Redesigning a minibinder against a CMP/dCMP deaminase

The target is a zinc-binding CMP/dCMP deaminase.

Target sequence: MKQADSLRIELPAWVRNFRQQLPECLSGPEERMSVAISLSRQNVVERTGGPFGAVVVAQDSGQVIALGVNRVEPAHCSSAHAEIVALSLAQQTLASWNLDDGGLGPVELVTSCEPCAMCLGAIPWSGVRSVLCGASKADAEAAGFDEGDRPEAWADKLAARGISVTTGVLRSEAAEVLDRYARSGQTIYSP

Starting binder sequence: DDDDDDDELLERLKKVMEKAKKKGMPSTKAFFIYYYLYYLILDGDDDDWKKAEKEINKLEKELQ

Predicted structure:
């Protein structure tokens, strides 16, 4: 058996056109969340992964740095959640493992669903200063997704590290994508 | 064939949203309408499909 020589997580081809149609800067939290939700929807209808989307923006200007969608199944990579994909692509775009050092000021992660235990662990390492969340852990669990062993006070723990967390942004719209996905009979993957 | 009906409605959606942008609809608004109706057409049930068709008909009429 030969080891794979590289780790490859590619965005679906439709993301190129999606990004070309976006404005360069996204205004407030609802516009930013609407993009993450649109990504989660598009990933489902294109059958390119699970019902999750994420956007990384410069917090002050709203400049879009990177987009992410769930790629777990197509990339054969259990860590390829939308948040991890978006954060990793943003880091490569800015050539910095610490987004706070990337030259665009404080950076914001916008995710269509609250982070699972794995993605929560990635957030402090990424250098983001803000996280916006759409659907809750309860919404994901109602759809059959397992968020893992996430600390109860997870948002307070991020805040203690200087990372602000805003939950429930367009929650109904974000949760609807999960609910429809669960009713569709498409694959649900979990730990 | 359901796939042919979907493809026809999606092509109408693409055309009407491009026309809306040319007639002054903000690009961000057109973006969210396009992707939401796209989603209803391909992921939704028959009622969602008809809702999307109704919205597309309305836009086509307003932008004649």
């Amino acid at each position: 058996m030969k080891q794979a020589d590289s780790l490859r997580i590619e965005l679906p081809a439709w993301v190129r056109n999606f990004r070309q149609q976006l404005p360069e800067c996204l205004s407030g939290p609802e516009e930013r969340m609407s993009v993450a939700i649109s990504l989660s929807r598009q990933n489902v209808v294109e059958r390119t992964g699970g019902p999750f989307g994420a956007v990384v923006v410069a917090q002050d200007s709203g400049q879009v740095i990177a987009l992410g969608v769930n790629r777990v199944e197509p990339a054969h990579c259990s860590s390829a959640h939308a948040e991890i994909v978006a954060l990793s692509l943003a880091q490569q775009t800015l050539a910095s493992w610490n987004l706070d050092d990337g030259g665009l000021g404080p950076v914001e992660l916008v995710t269509s669903c609250e982070p699972c235990a794995m993605c929560l662990g990635a957030i402090p390492w990424s250098g983001v200063r803000s996280v916006l969340c759409g659907a809750s852990k309860a919404d994901a669990e109602a759809a059959g997704f397992d968020e893992g062993d996430r600390p109860e006070a997870w948002a307070d723990k991020l805040a203690a590290r200087g990372i602000s967390v805003t939950t429930g942004v367009l929650r109904s719209e974000a949760a609807e994508v999960l609910d429809r996905y669960a009713r569709s009979g498409q694959t649900i993957y979990s730990p | 064939d359901d796939d042919d009906d979907d493809d026809e409605l999606l092509e109408r959606l693409k055309k009407v949203m491009e026309k809306a942008k040319k007639k002054g609809m903000p690009s961000t608004k057109a973006f969210f309408i396009y992707y939401y109706l796209y989603y209803l057409i391909l992921d939704g049930d028959d009622d969602d499909w008809k809702k999307a068709e109704k919205e597309i008909n309305k836009l086509e009429k307003e932008l004649q």

All structures and binding outcomes here are computed predictions, not laboratory measurements.

Due to the binder replacement F32→T, the predicted interaction is reinforced. In the binder's second helix, F32 rests against target E31, S34 and V35. Threonine reaches only S34, and binder Y38 loses its hydrogen bond to target E46. These losses do not explain the gain, though a large ring may fit awkwardly here. This becomes the working design.

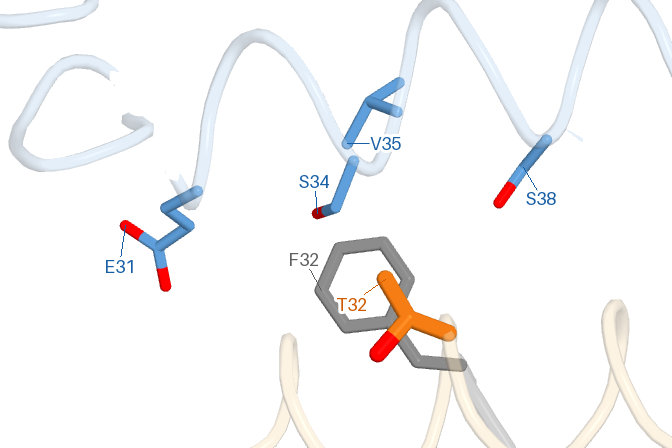
F32→T beside target E31, S34 and V35, with the old side chain gray, the new one orange and target residues blue. The close-ups each come from a single predicted structure, whose polar contacts are dashed; the text follows the consensus of the predictions, so the two can differ.

S27→K + T28→V + Y38→K + E55→A, compared with the working design, is predicted to enhance affinity. Binder V28 gives up threonine's hydrogen bond to target E31 but stays against it and adds target P23, a suitable nonpolar partner. Binder K38 only grazes target Q42 and E46, while K27 and A55 have no lasting contact. Elsewhere, binder D43 gains a salt bridge to target R47. No single replacement can be credited, and all are carried forward.

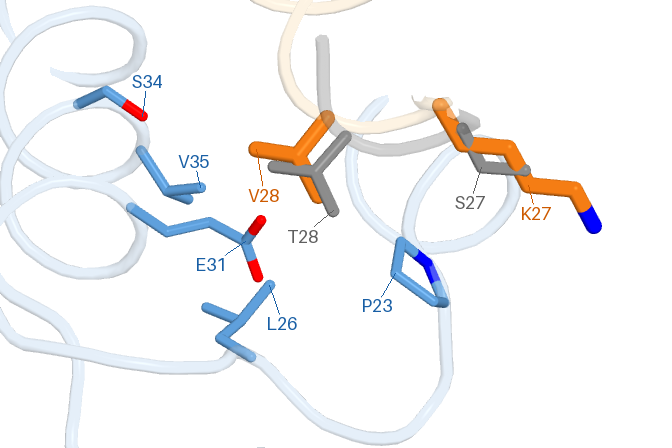
T28→V and S27→K near target P23, L26 and E31.

Per the model, binding after F31→V + L42→Y + D43→I moves upward from the working design. Binder V31 retains target F18, Q21 and L22, and binder Y42 retains target V45. In the following loop, I43 trades the salt bridge for contact with target V44, V45 and R180. Covering those valines plausibly helps, although its effect is not isolated. All three replacements join the working design.

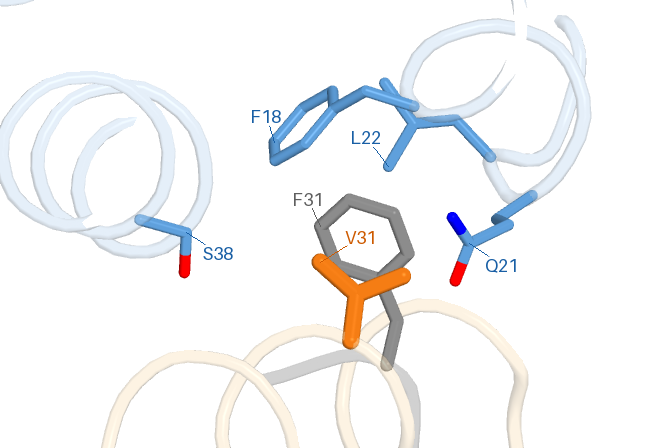
F31→V beside target F18, Q21 and L22.

Due to K38→Y, the modelled interaction is undermined. In the working design, binder K38 now lies against target V45, hydrogen-bonds to Q42 and forms a salt bridge with E46. Tyrosine keeps only V45, suggesting that lysine's flexible, charged tip suits these polar neighbours better. Lysine stays.

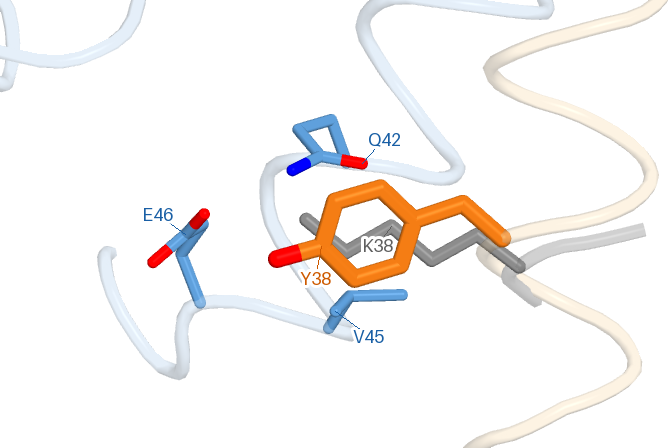
K38→Y beside target Q42, V45 and E46.

Y36→N, compared with the working design, is predicted to roughly preserve affinity. Binder Y36 leans on target R41, and asparagine keeps that contact while adding a hydrogen bond. The ring appears dispensable, but the extra bond brings no clear benefit, so Y36 is retained.

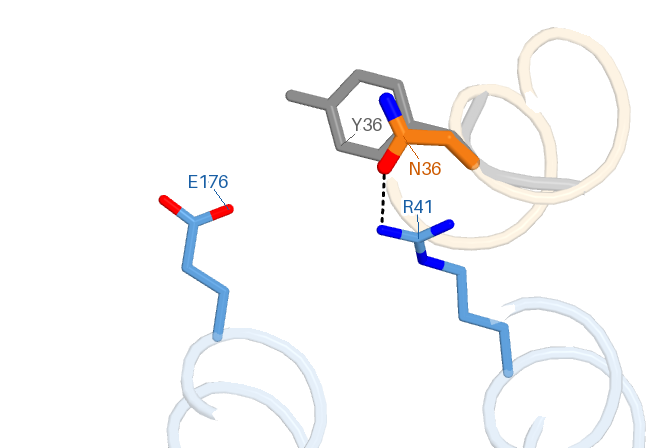
Y36→N near target R41 and E176.

Per the model, binding after Y39→F stays about level with the working design. Binder Y39 nestles among target R41, V44, V177 and R180, and its hydroxyl bonds to the V177 backbone. Phenylalanine cannot make that bond, but keeps those neighbours and adds target V45. The ring therefore seems to matter more than the hydroxyl. The replacement is not adopted.

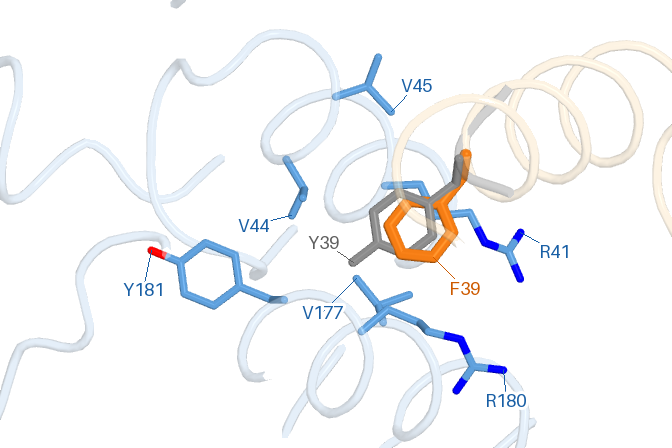
Y39→F among target R41, V44, V177 and R180.

Due to K27→S + T32→Y + K38→Y + Y39→W, the predicted interaction is weakened. Binder W39 loses target V44 and the backbone bond to V177, and binder Y38 again lacks the salt bridge. Binder Y32 gains a hydrogen bond to target R41, while S27 merely brushes target Q21 and P23. Since K38→Y is unfavorable alone, the part played by the others is uncertain. None is kept.

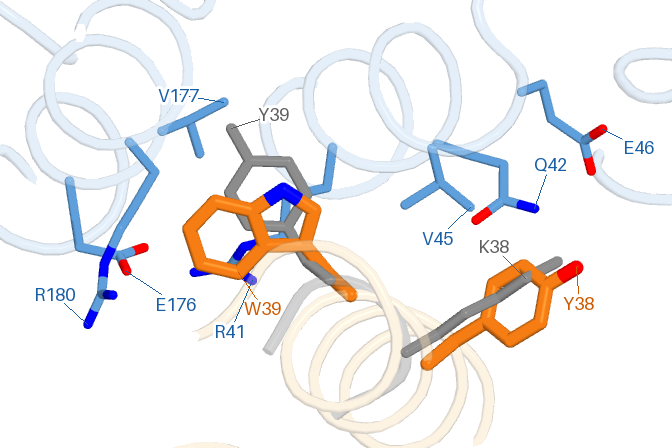
Y39→W and K38→Y near target R41, Q42, E46 and V177.

V31→W + K38→E + L40→F + Y42→R, compared with the working design, is predicted to reduce affinity sharply. No reliable bound arrangement emerges, so only the old contacts offer clues. Tryptophan may crowd target F18, Q21 and L22, and glutamate would face the like charge of target E46. The binder's L40 and Y42 contacts, with target R180 and V45 respectively, could also suffer. The design is set aside.

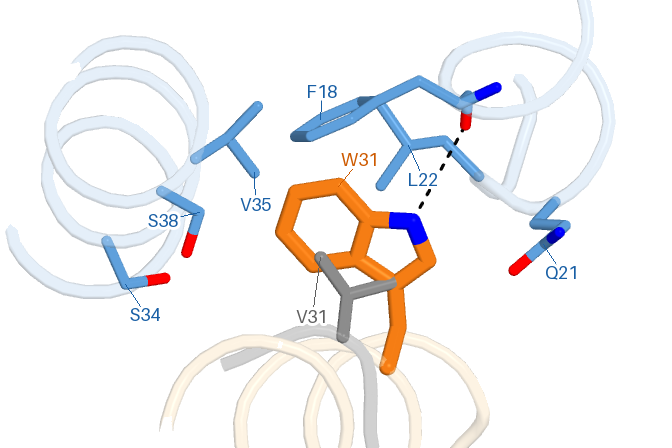
V31→W near target F18, Q21 and L22.

Per the model, binding after Y42→F moves neither up nor down appreciably. Either ring lets the binder cover target V45, which suggests a nonpolar contact with little use for the hydroxyl. The working design keeps Y42.

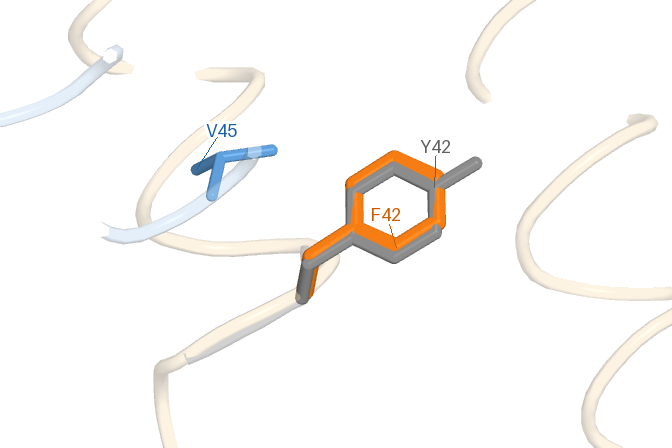
Y42→F beside target V45.

Due to Y39→K, the computed interaction is severely undermined. The binder can no longer be placed on the target with confidence. Lysine removes the ring that sits against target V44 and V177 and would bring a positive charge near target R41 and R180. Either effect could explain why phenylalanine is tolerated here and lysine is not. Y39 remains.

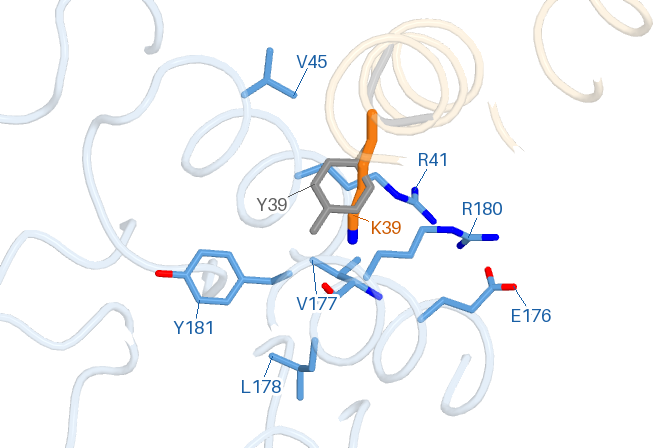
Y39→K, laid onto the working design's pose, near target R41, V177 and R180.

K27→D + Y35→F + I43→R, compared with the working design, is predicted to reduce affinity greatly. Binder R43 still touches target V44 and V45, but its charge lies close to target R47, where repulsion is likely. Binder F35 loses target S38 and the hydrogen bond to Q21, and binder Y39 slips away from target V177. Binder D27 keeps target P23. The cost may be shared, and the set is dropped.

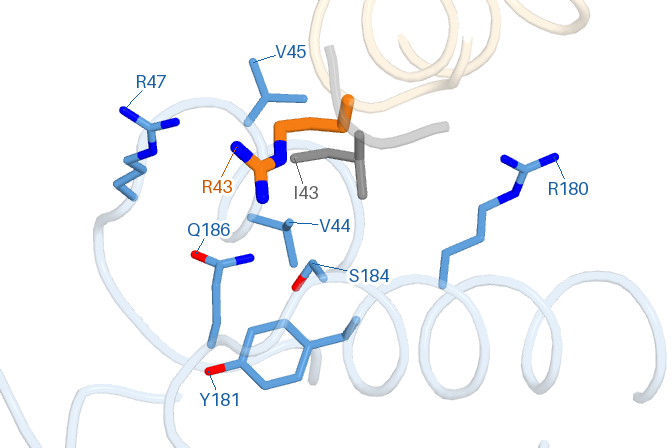
I43→R near target V44, V45, R47 and R180.

Per the model, binding after V31→F + T32→F + Y42→V + I43→D falls far below that of the working design. Binder F31 and F32 resume their starting contacts, and V42 still meets target V45. Binder D43, however, only skims target V44 and Q186, giving up isoleucine's nonpolar cover. Three of these replacements undo earlier ones, which supports those choices as a group. The working design stands.

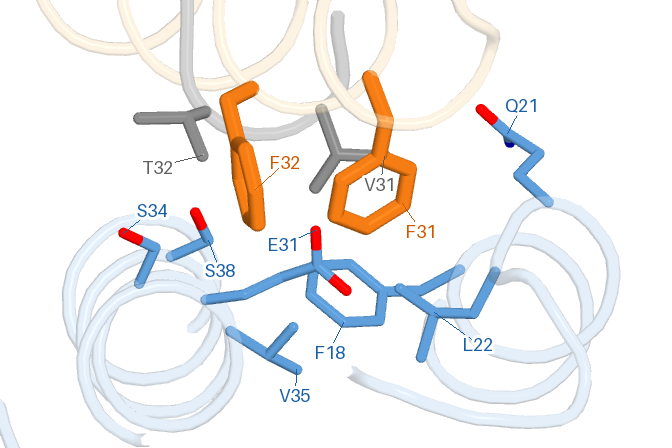
V31→F and T32→F near target F18, L22, E31 and S34.

Due to K27→S + V31→G + D48→Q, the interaction is expected to weaken. Lacking a side chain, binder G31 lets go of target F18, Q21 and L22, and it may also loosen the helix. In the binder's third helix, Q48 exchanges a salt bridge with target R180 for a hydrogen bond, although binder D45 picks up a bridge to that arginine. Binder S27 hardly reaches target P23. These replacements are discarded.

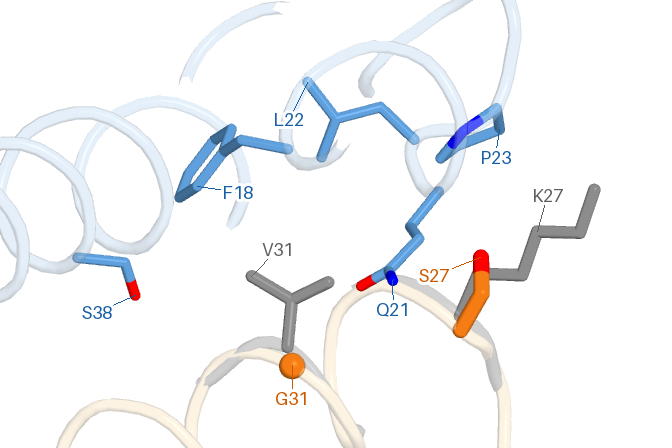
V31→G and K27→S near target F18, Q21, L22 and P23.

Y35→K + K38→A + I43→L + K51→Y, compared with the working design, is predicted to lower affinity steeply. The model finds no dependable placement for the binder, so the cause is uncertain. Likely contributors are the loss of binder Y35's ring against target F18, S38 and Q42, and of binder K38's pairing with target E46. Nothing is carried forward.

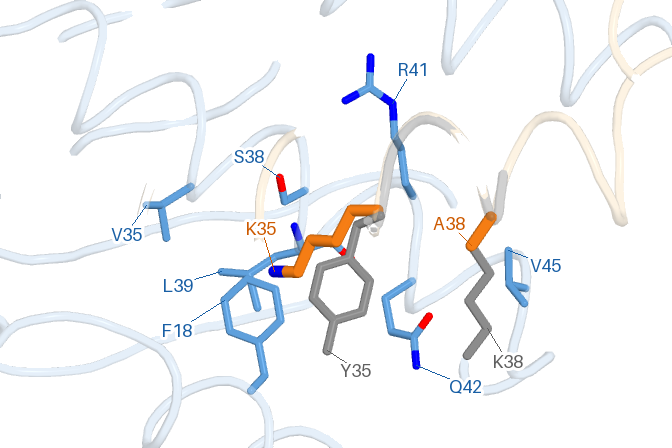
Y35→K and K38→A, laid onto the working design's pose, near target F18, S38, Q42 and V45.

Per the model, binding after K51→D is essentially unchanged from the working design. Binder K51, in the third helix, sits near the like charge of target R180. Aspartate removes that apparent conflict but forms no stable contact, suggesting a peripheral position. K51 stays.

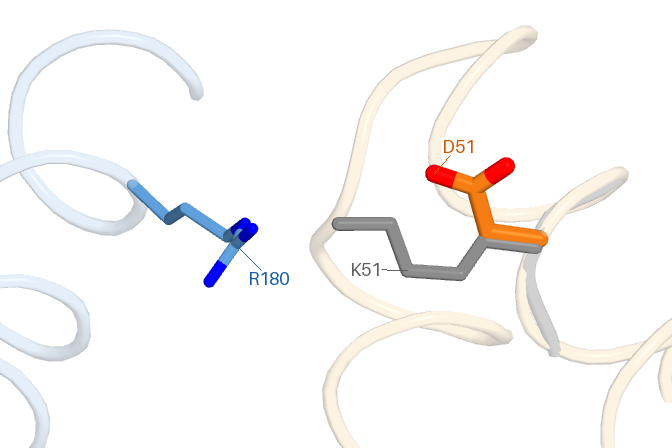
K51→D near target R180.

The best design overall combines S27→K + T28→V + F31→V + F32→T + Y38→K + L42→Y + D43→I + E55→A. It is predicted to bind far better than the starting binder, with a confidently modelled interface.

Its sequence: DDDDDDDELLERLKKVMEKAKKKGMPKVKAVTIYYYLKYLIYIGDDDDWKKAEKAINKLEKELQ

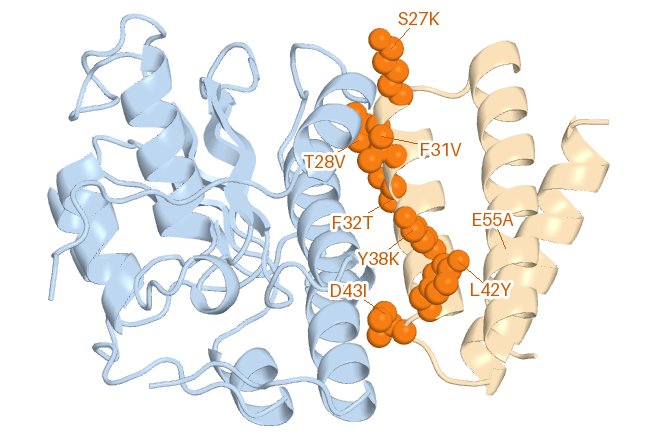
The whole final complex, with the target pale blue, the binder pale orange and side chains that differ from the start as orange spheres.

The predictions favor an interface carried by the binder's second helix and the loop after it. The clearest preferences come from single replacements. Binder position 39 suits tyrosine or phenylalanine among target R41, V44, V177 and R180. Position 38 prefers lysine to tyrosine beside target Q42 and E46, and position 32 prefers small threonine to phenylalanine beside target S34.

Grouped replacements point, less certainly, to valines at binder positions 28 and 31, against target P23 and the F18 patch respectively. They also support binder Y35 between target F18, Q21 and Q42, nonpolar I43 over target V44 and V45, and acidic D48 by target R180. There is more freedom elsewhere in the binder, which tolerates asparagine at 36, phenylalanine at 42 and aspartate at 51.

The predictions argue most directly against lysine at binder position 39. They also disfavor combinations containing glycine or a large ring at 31, a large ring at 32, loss of tyrosine at 35, glutamate or alanine at 38, or either charge at 43.